Designing a minibinder for a gamma-glutamylcyclotransferase family protein from Opitutaceae

Target sequence: MTLPRHRHVHRLFVYGTLMRGESNHRLMAGHRFVTRARTLARYRLYNLGDYPGMVEDPVNPLSVEGEIWEVDAAGLAALDAFEGVAEALYARVPVPLAPPHADLAVDGYLYLRPVTGAADIGGRWR

Starting binder sequence: MNSWADRSGEDLTKEEKLELVLLILELRVERARKRAPSEEDGDRAEAEITATFAKVIEIVRNED

This is the structural model for those sequences.
Amino acid sequence: MTLPRHRHVHRLFVYGTLMRGESNHRLMAGHRFVTRARTLARYRLYNLGDYPGMVEDPVNPLSVEGEIWEVDAAGLAALDAFEGVAEALYARVPVPLAPPHADLAVDGYLYLRPVTGAADIGGRWR
Amino acid sequence: MNSWADRSGEDLTKEEKLELVLLILELRVERARKRAPSEEDGDRAEAEITATFAKVIEIVRNED
């Protein structure tokens, strides 16, 4: 394809193994890195083994560090499947971002399973 | 050997996207089986994940 395409792109906030330099980053191949960003202070990360899970924490909320990416519909479907959205492992939901990116509408992945026994790792995967 | 693995900001071909989707399927099944309490639960999880990925494959195939 040599002509530009006018496609709807989806903005994703990723905070774990999909980030640049992380173990599953190759799954982002072909997508467009936009910028580094942080969430509003509403979440915490847990270490789930080889990957993190972001959960809402209304008692001790933190800002989670991550990256914003643009993906197409096929990429979004593939990443939702990687995150087990159909099996309710993660849910893709709107994620409010801290300044200077507060005006960007992005989705991110919230971990839906219990985190009992998992290490609380704050707001940064590594 | 996946020539597309380091590509950034450029579209993958349909064939390359299908290779990526199959890689993701393999990773999902591996993770699910490691966490399954039995071989029977692993078989069930793999079947569910595979059904989800059939839908993803159709999305890629039906692109332009």
């Amino acid at each position: 394809m040599t002509l530009p395409r006018h496609r709807h792109v989806h903005r994703l906030f990723v905070y774990g193994t999909l980030m640049r330099g992380e173990s599953n980053h190759r799954l982002m191949a072909g997508h467009r890195f936009v910028t580094r960003a942080r969430t509003l202070a509403r979440y915490r990360l847990y270490n789930l083994g080889d990957y993190p899970g972001m959960v809402e924490d209304p008692v001790n909320p933190l800002s989670v560090e991550g990256e914003i990416w643009e993906v197409d519909a096929a990429g979004l479907a593939a990443l939702d499947a990687f995150e087990g959205v159909a099996e309710a492992l993660y849910a893709r939901v709107p994620v409010p971002l801290a300044p200077p990116h507060a005006d960007l509408a992005v989705d991110g992945y919230l971990y839906l399973r219990p985190v009992t026994g998992a290490a609380d790792i704050g707001g940064r995967w590594r | 050997m996946n020539s597309w693995a380091d590509r950034s900001g450029e579209d993958l071909t349909k064939e390359e996207k299908l290779e990526l989707v199959l890689l993701i399927l393999e990773l999902r099944v591996e993770r699910a089986r490691k966490r399954a309490p039995s071989e029977e639960d692993g078989d069930r999880a793999e079947a569910e994940i595979t059904a989800t990925f059939a839908k993803v494959i159709e999305i890629v195939r039906n692109e332009d």

All structures and binding outcomes here are computer predictions, not measurements.

Candidate 1. What does R7K do in a binder loop, where arginine makes a backbone-to-backbone hydrogen bond with the target's G30? Result: Predicted binding is essentially unchanged, and the starting design remains the current lead. Lysine keeps both the hydrogen bond and the positive charge, which probably makes it an easy substitute.

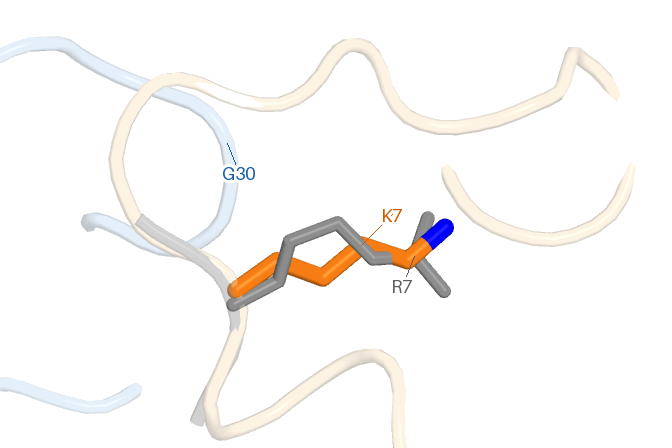
R7K beside the target's G30, with the old side chain in gray, the new one in orange and target residues in blue. The close-ups each come from a single predicted structure, whose polar contacts are dashed; the text follows the consensus of the predictions, so the two can differ.

Candidate 2. What happens with L20Q, in the binder's first helix, where leucine rests against the target's L27? Result: The edit is predicted to be tolerated, with no gain, and is not kept. Glutamine hydrogen bonds to the backbone of target R26, L27 and A29, which may offset the lost hydrophobic contact.

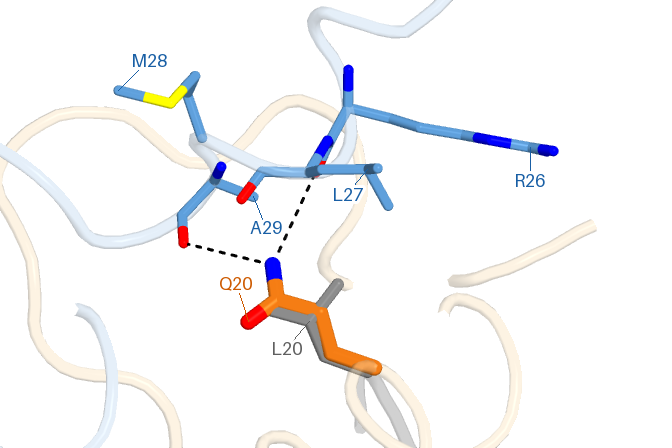
L20Q with target residues R26, L27, M28 and A29.

Candidate 3. How does R7Q, a neutral replacement for the binder arginine whose backbone bonds to target G30, affect the design? Result: It underperforms in silico by a wide margin and is discarded. The hydrogen bond disappears, and glutamine only grazes G30. Because that bond involves no side-chain atoms, the effect is presumably indirect: a long, positive residue such as arginine or lysine may help position this loop.

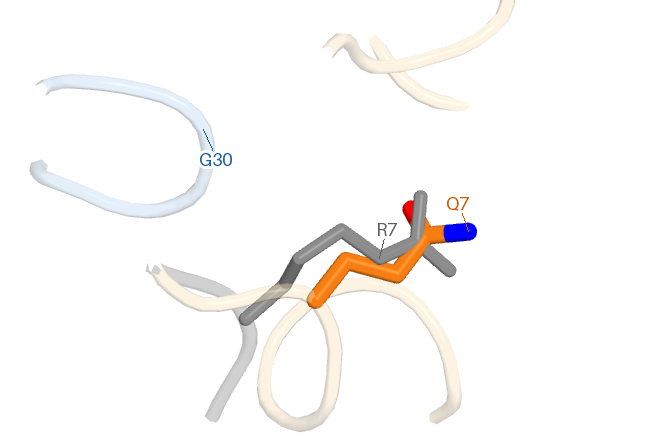
R7Q near the target's G30.

Candidate 4. What follows from R35E, a charge reversal in the binder's first helix, where arginine hydrogen bonds to target Y51 and the backbone of target L48? Result: The candidate is predicted to bind more tightly and becomes the current lead. Glutamate gives up those bonds and only brushes target L89, but binder R31 now reaches L89 and binder I49 meets target E87. The benefit may come from these neighbors settling differently, since glutamate itself touches so little.

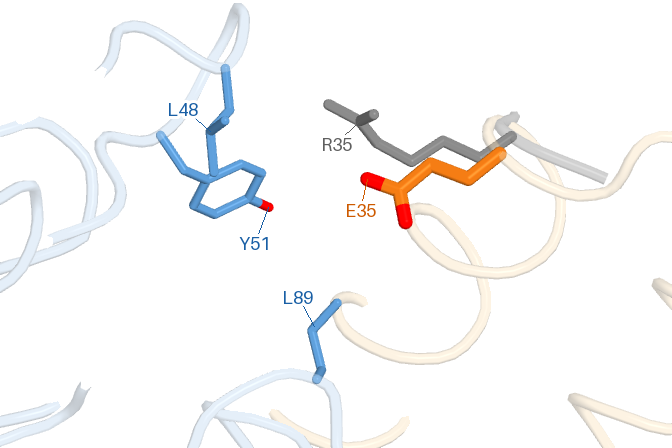
R35E with target residues L48, Y51 and L89.

Candidate 5. In the binder's first helix, R28 forms a salt bridge with target E87, hydrogen bonds to the backbone of A81 and lies against F82. What does R28Q do? Result: The predicted effect is negative, so arginine stays. Glutamine still touches F82 and hydrogen bonds to its backbone, but the salt bridge and the A81 bond are gone, as is binder I49's contact with E87. Losing the charge pair is the likeliest cause.

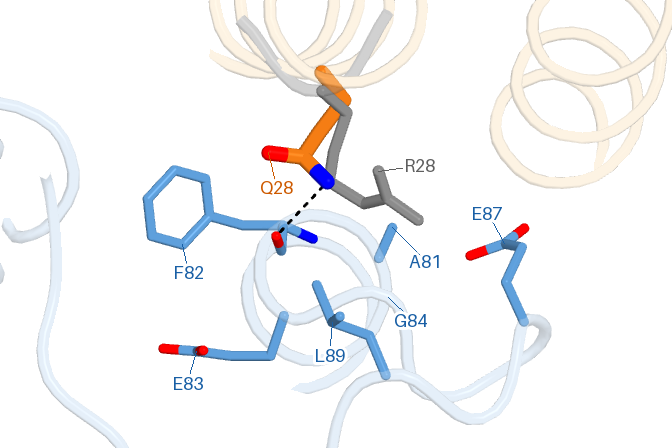
R28Q with target residues A81, F82, G84 and E87.

Candidate 6. How does R7K fare now that the current lead carries E35, and binder R7 only skims target A29 and G30? Result: It again makes no real difference in silico and is not adopted. Lysine restores the backbone hydrogen bond to G30 without a benefit, suggesting that the positive side chain matters more here than that bond does.

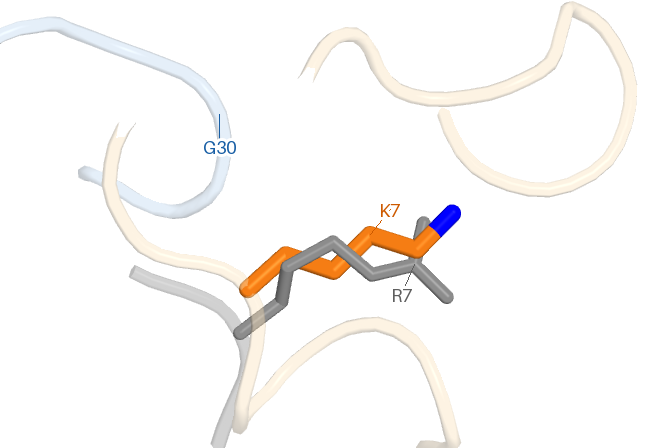
R7K in the E35 design, beside the target's G30.

Candidate 7. What comes of E48M in the binder's second helix, where glutamate touches the similarly charged target E87? Result: The prediction stays level, and the edit is left out. Methionine removes the like-charge pairing but hardly reaches E87. Binder R28 loses its bond to the target A81 backbone and binder I49 leaves E87, so small gains and losses may cancel.

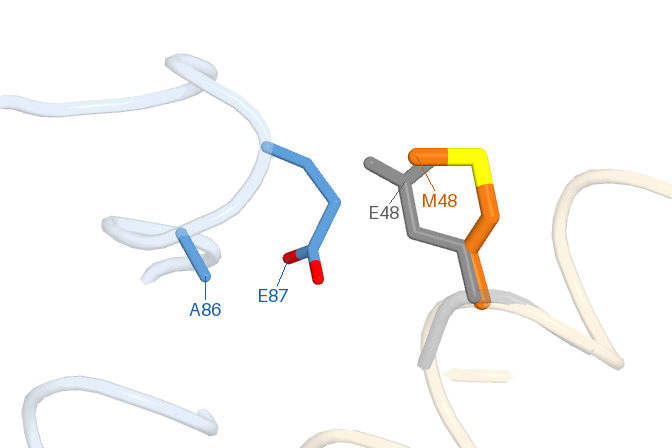
E48M with target residues A86 and E87.

Candidate 8. What is the effect of L12Q, which puts a polar residue where a binder loop leucine leans on target A29? Result: The edit is predicted to be severely damaging and is dropped. Glutamine hydrogen bonds to the A29 backbone and touches target G30, while binder R31 and I49 lose their distant contacts with target L89 and E87. Leucine may supply a hydrophobic fit that helps seat the whole binder, something the new hydrogen bond does not replace.

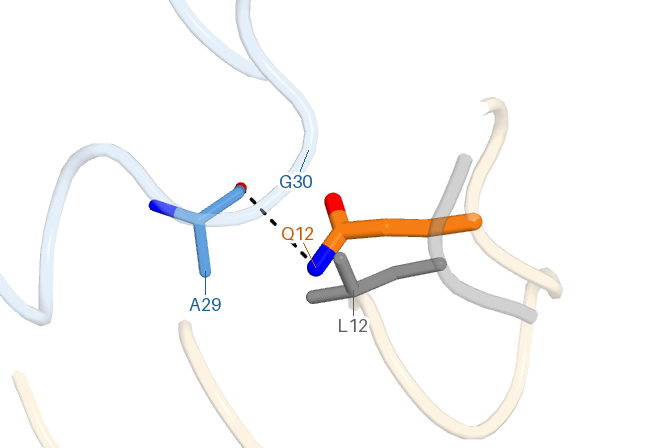
L12Q with target residues A29 and G30.

Candidate 9. V56, in the binder's second helix, sits against A77 and A78 of a target helix. What does the slightly larger side chain of V56I do? Result: Binding is predicted to be weaker, and valine is retained. Isoleucine touches the same alanines, although binder I49 loses target E87. The contacts give no clear explanation; the extra carbon may crowd a close fit between helices.

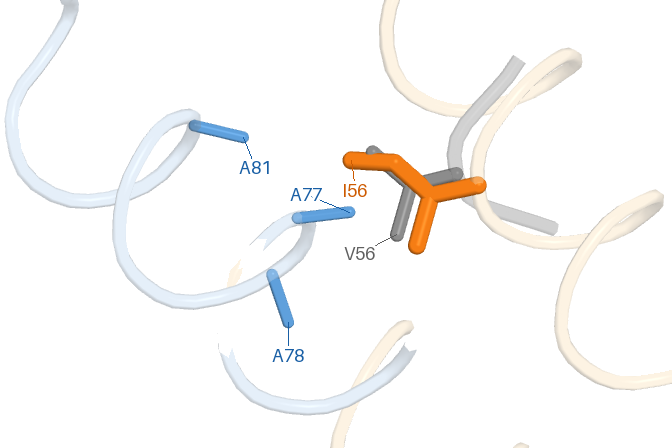
V56I with target residues A77, A78 and A81.

Candidate 10. How does the binder loop respond to L12W, which swaps the leucine on target A29 for a large aromatic residue? Result: The predicted effect is strongly negative, and the current lead stands. Tryptophan still touches A29, but binder L23 and L27 both lose the target's L27, and binder I24 loses target A78. The bulky ring probably pushes the first helix out of place, so hydrophobicity alone seems insufficient at position 12.

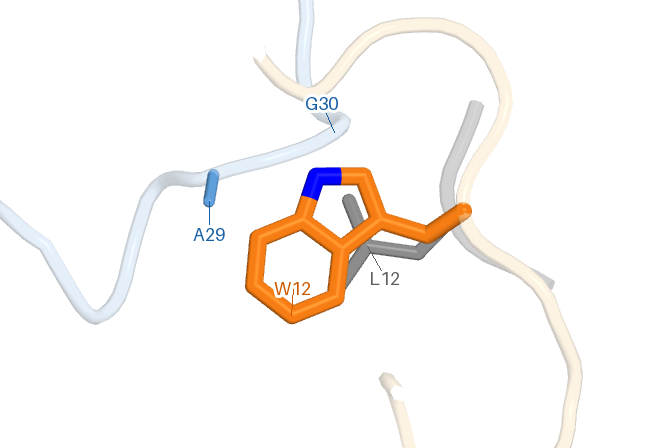
L12W with target residues A29 and G30.

Candidate 11. What does the charge reversal E10R do at a binder loop position that scarcely reaches target G30? Result: It is predicted to be tolerated, without improvement, and is not carried forward. Arginine is just as peripheral, which probably explains the indifference to charge. Elsewhere, binder W4 gains contact with target R26, binder R28 loses its bond to target A81, and binder E48 and I49 leave target E87.

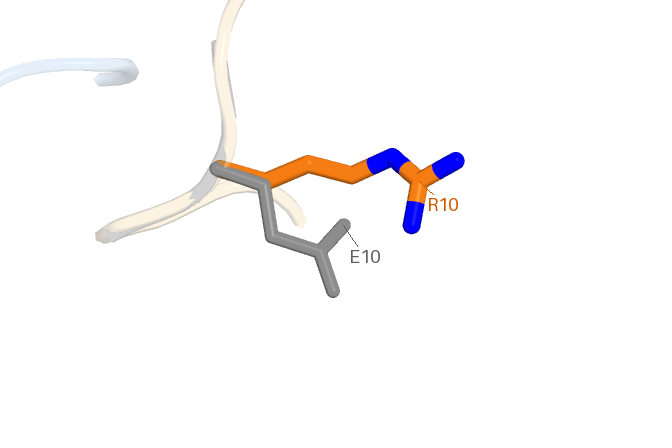
E10R, with no target residue near enough to be drawn.

Candidate 12. What happens when L23K introduces a positive charge into the binder's first helix, where leucine touches target R26 and L27? Result: The candidate performs on a par with the current lead in silico, and leucine stays. Lysine gives up those contacts and sits near the positive R26, while binder R28 loses its bond to target A81. The contacts do not explain the tolerance, though a flexible lysine at the interface edge might turn toward solvent.

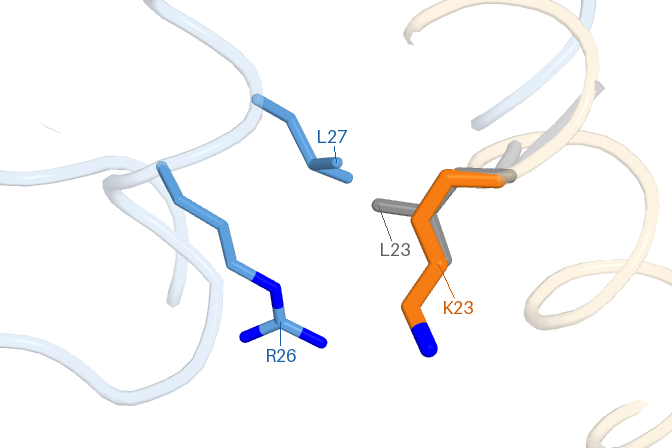
L23K with target residues R26 and L27.

Candidate 13. K17, in the binder's first helix, forms a salt bridge with target D72 and also lies near the target's positive R7. What does K17E change? Result: Predicted binding holds steady, and the edit is set aside. Glutamate ends the like-charge pairing with R7 but creates one with D72. With target charges of both signs nearby, neither binder charge may have much advantage.

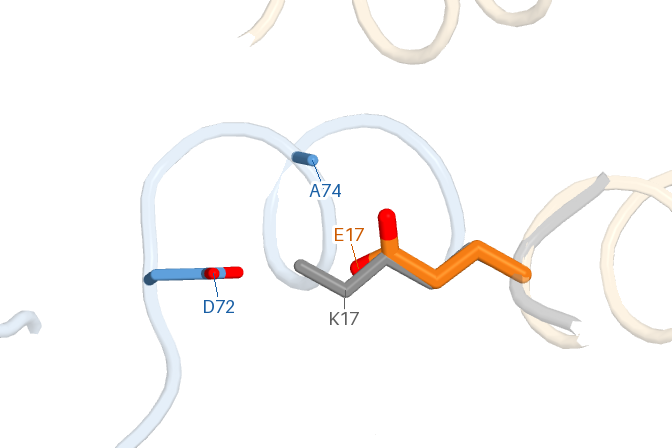
K17E with target residues D72 and A74.

Candidate 14. What about L12A, which trims the binder leucine on target A29 to a methyl group? Result: The candidate is predicted to bind far more weakly and is rejected. It cannot be placed reliably on the target, so its contacts are uncertain. Taken with glutamine and tryptophan, this suggests that position 12 needs both leucine's size and its nonpolar character.

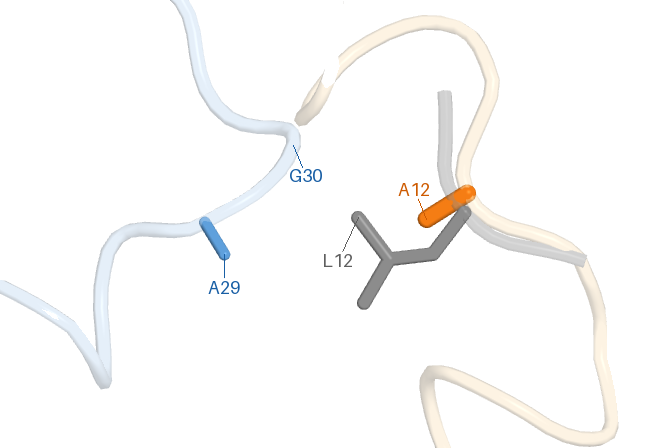
L12A laid onto the earlier design's pose, with target residues A29 and G30.

Candidate 15. How does E35N compare, replacing the first-helix binder glutamate that lightly touches target L89? Result: It underperforms in silico, so E35 is kept. Asparagine only grazes target Y51, binder R31 loses L89, and binder E48 and I49 lose target E87. Glutamate has now done better than both arginine and asparagine, perhaps because its negative charge and suitability for a helix help position the neighboring side chains.

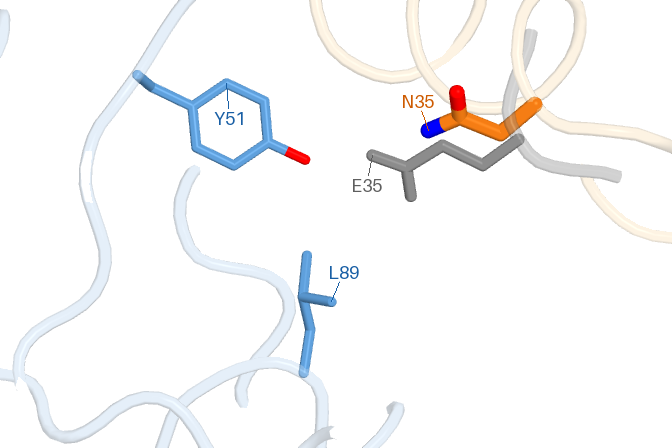
E35N with target residues Y51 and L89.

Candidate 16. What does D11R do at a binder loop position with no consistent target contact? Result: The predicted effect is neutral, and the current lead is unchanged. The new arginine lies against the target's R7, where added contact may be offset by charge repulsion. Binder R28's bond to target A81 and I49's contact with target E87 also disappear, apparently at little cost.

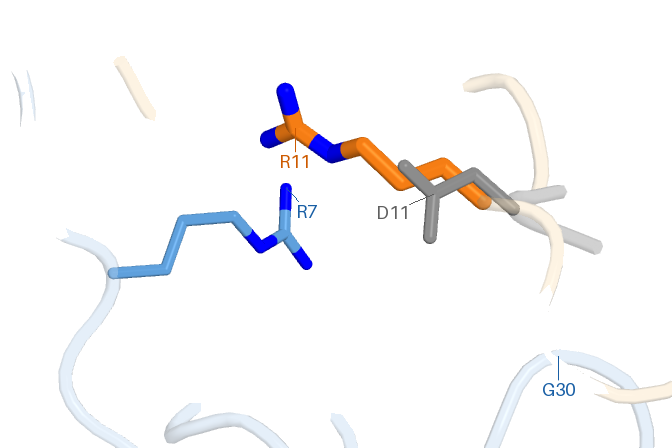
D11R with target residues R7 and G30.

Candidate 17. In the binder's second helix, F53 rests on target A81. What follows from enlarging its ring with F53W? Result: The edit is predicted to be damaging and is not taken up. Tryptophan makes no lasting contact with the target, and binder R28 loses its A81 bond while gaining contact with target G84. The larger ring probably cannot occupy the space that suits phenylalanine.

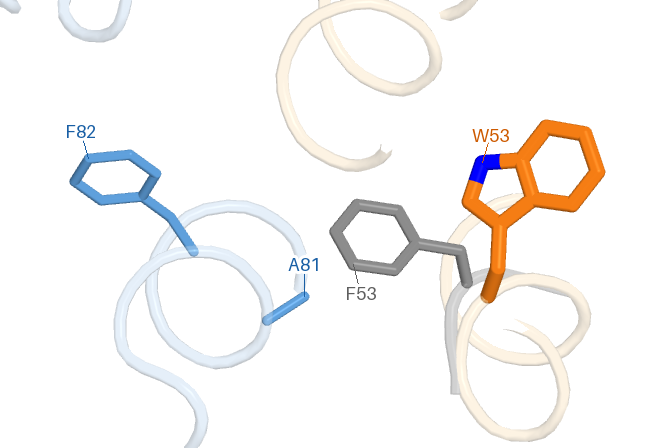
F53W with target residues A81 and F82.

Candidate 18. I24, in the binder's first helix, sits among target L27, A78 and F82. What does the unbranched side chain of I24M do there? Result: It outperforms the current lead in silico and takes its place. Methionine keeps those contacts and also reaches target L79. Binder R31 gains a hydrogen bond to target Y90 and binder T52 meets target A81, although binder R28 loses its A81 bond. A longer, more flexible side chain probably fills this hydrophobic site between target helices more completely.

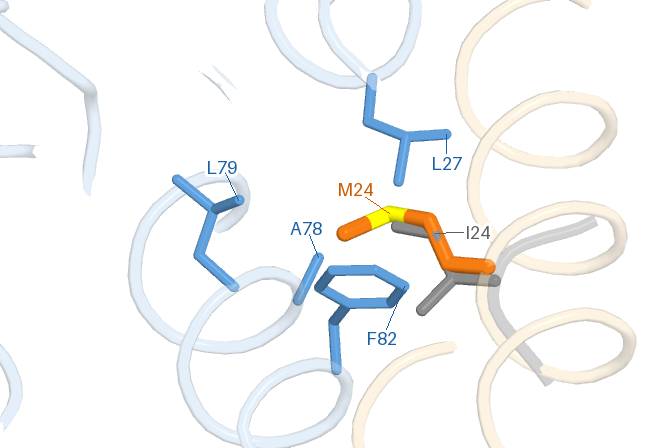
I24M with target residues L27, A78, L79 and F82.

Candidate 19. What does S8I do in a binder loop, where serine has no regular contact with the target? Result: Predicted binding is about the same, and the edit is not kept. Isoleucine touches target M28 and W69, yet this added hydrophobic contact brings no evident benefit. The contacts alone do not show why.

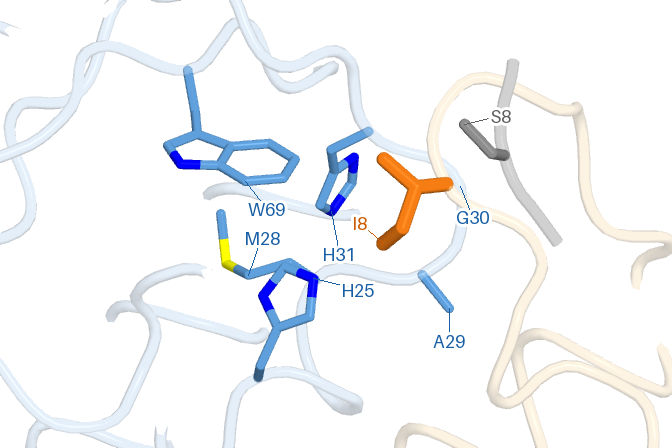
S8I with nearby target residues, including M28, A29, G30 and W69.

The best design is candidate 18, which carries R35E and I24M. It is predicted to bind far more tightly than the starting design, and its interface is modelled with confidence.

Final binder sequence: MNSWADRSGEDLTKEEKLELVLLMLELRVERARKEAPSEEDGDRAEAEITATFAKVIEIVRNED

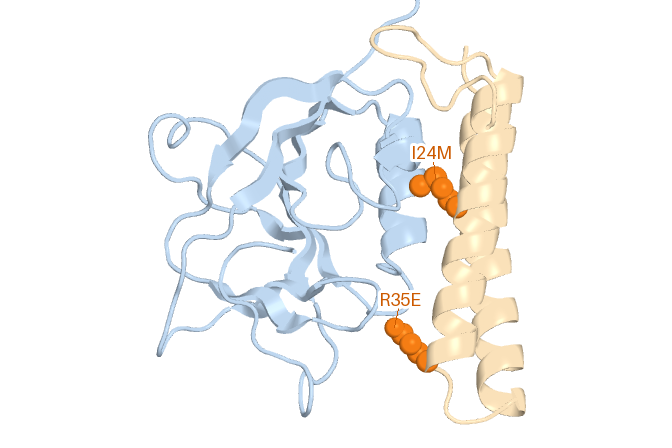
The final complex, with the target in pale blue, the binder in pale orange and the side chains that differ from the start as orange spheres.

For this target, the predictions favor closely fitted nonpolar side chains over the helical surface around L27, A77, A78, L79, A81 and F82. On the binder, that means methionine at 24, phenylalanine at 53 and valine at 56, with extra bulk best avoided at the last two. Leucine at binder position 12, against target A29 and G30, is especially sensitive: the smaller, larger and polar replacements tried all carry heavy predicted penalties.

Among charged binder residues, the predictions favor arginine at 28 to pair with target E87, arginine or lysine at 7, and glutamate at 35. Glutamine at 7 or 28 and asparagine at 35 are best avoided. Binder R31 touches target Y51, L89 and Y90 in the final model, though no edit tests it directly. Binder positions 8, 10, 11, 17, 20, 23 and 48 each accept the replacement tried without a predicted gain, so an added contact or a better-looking charge pairing is not enough on its own.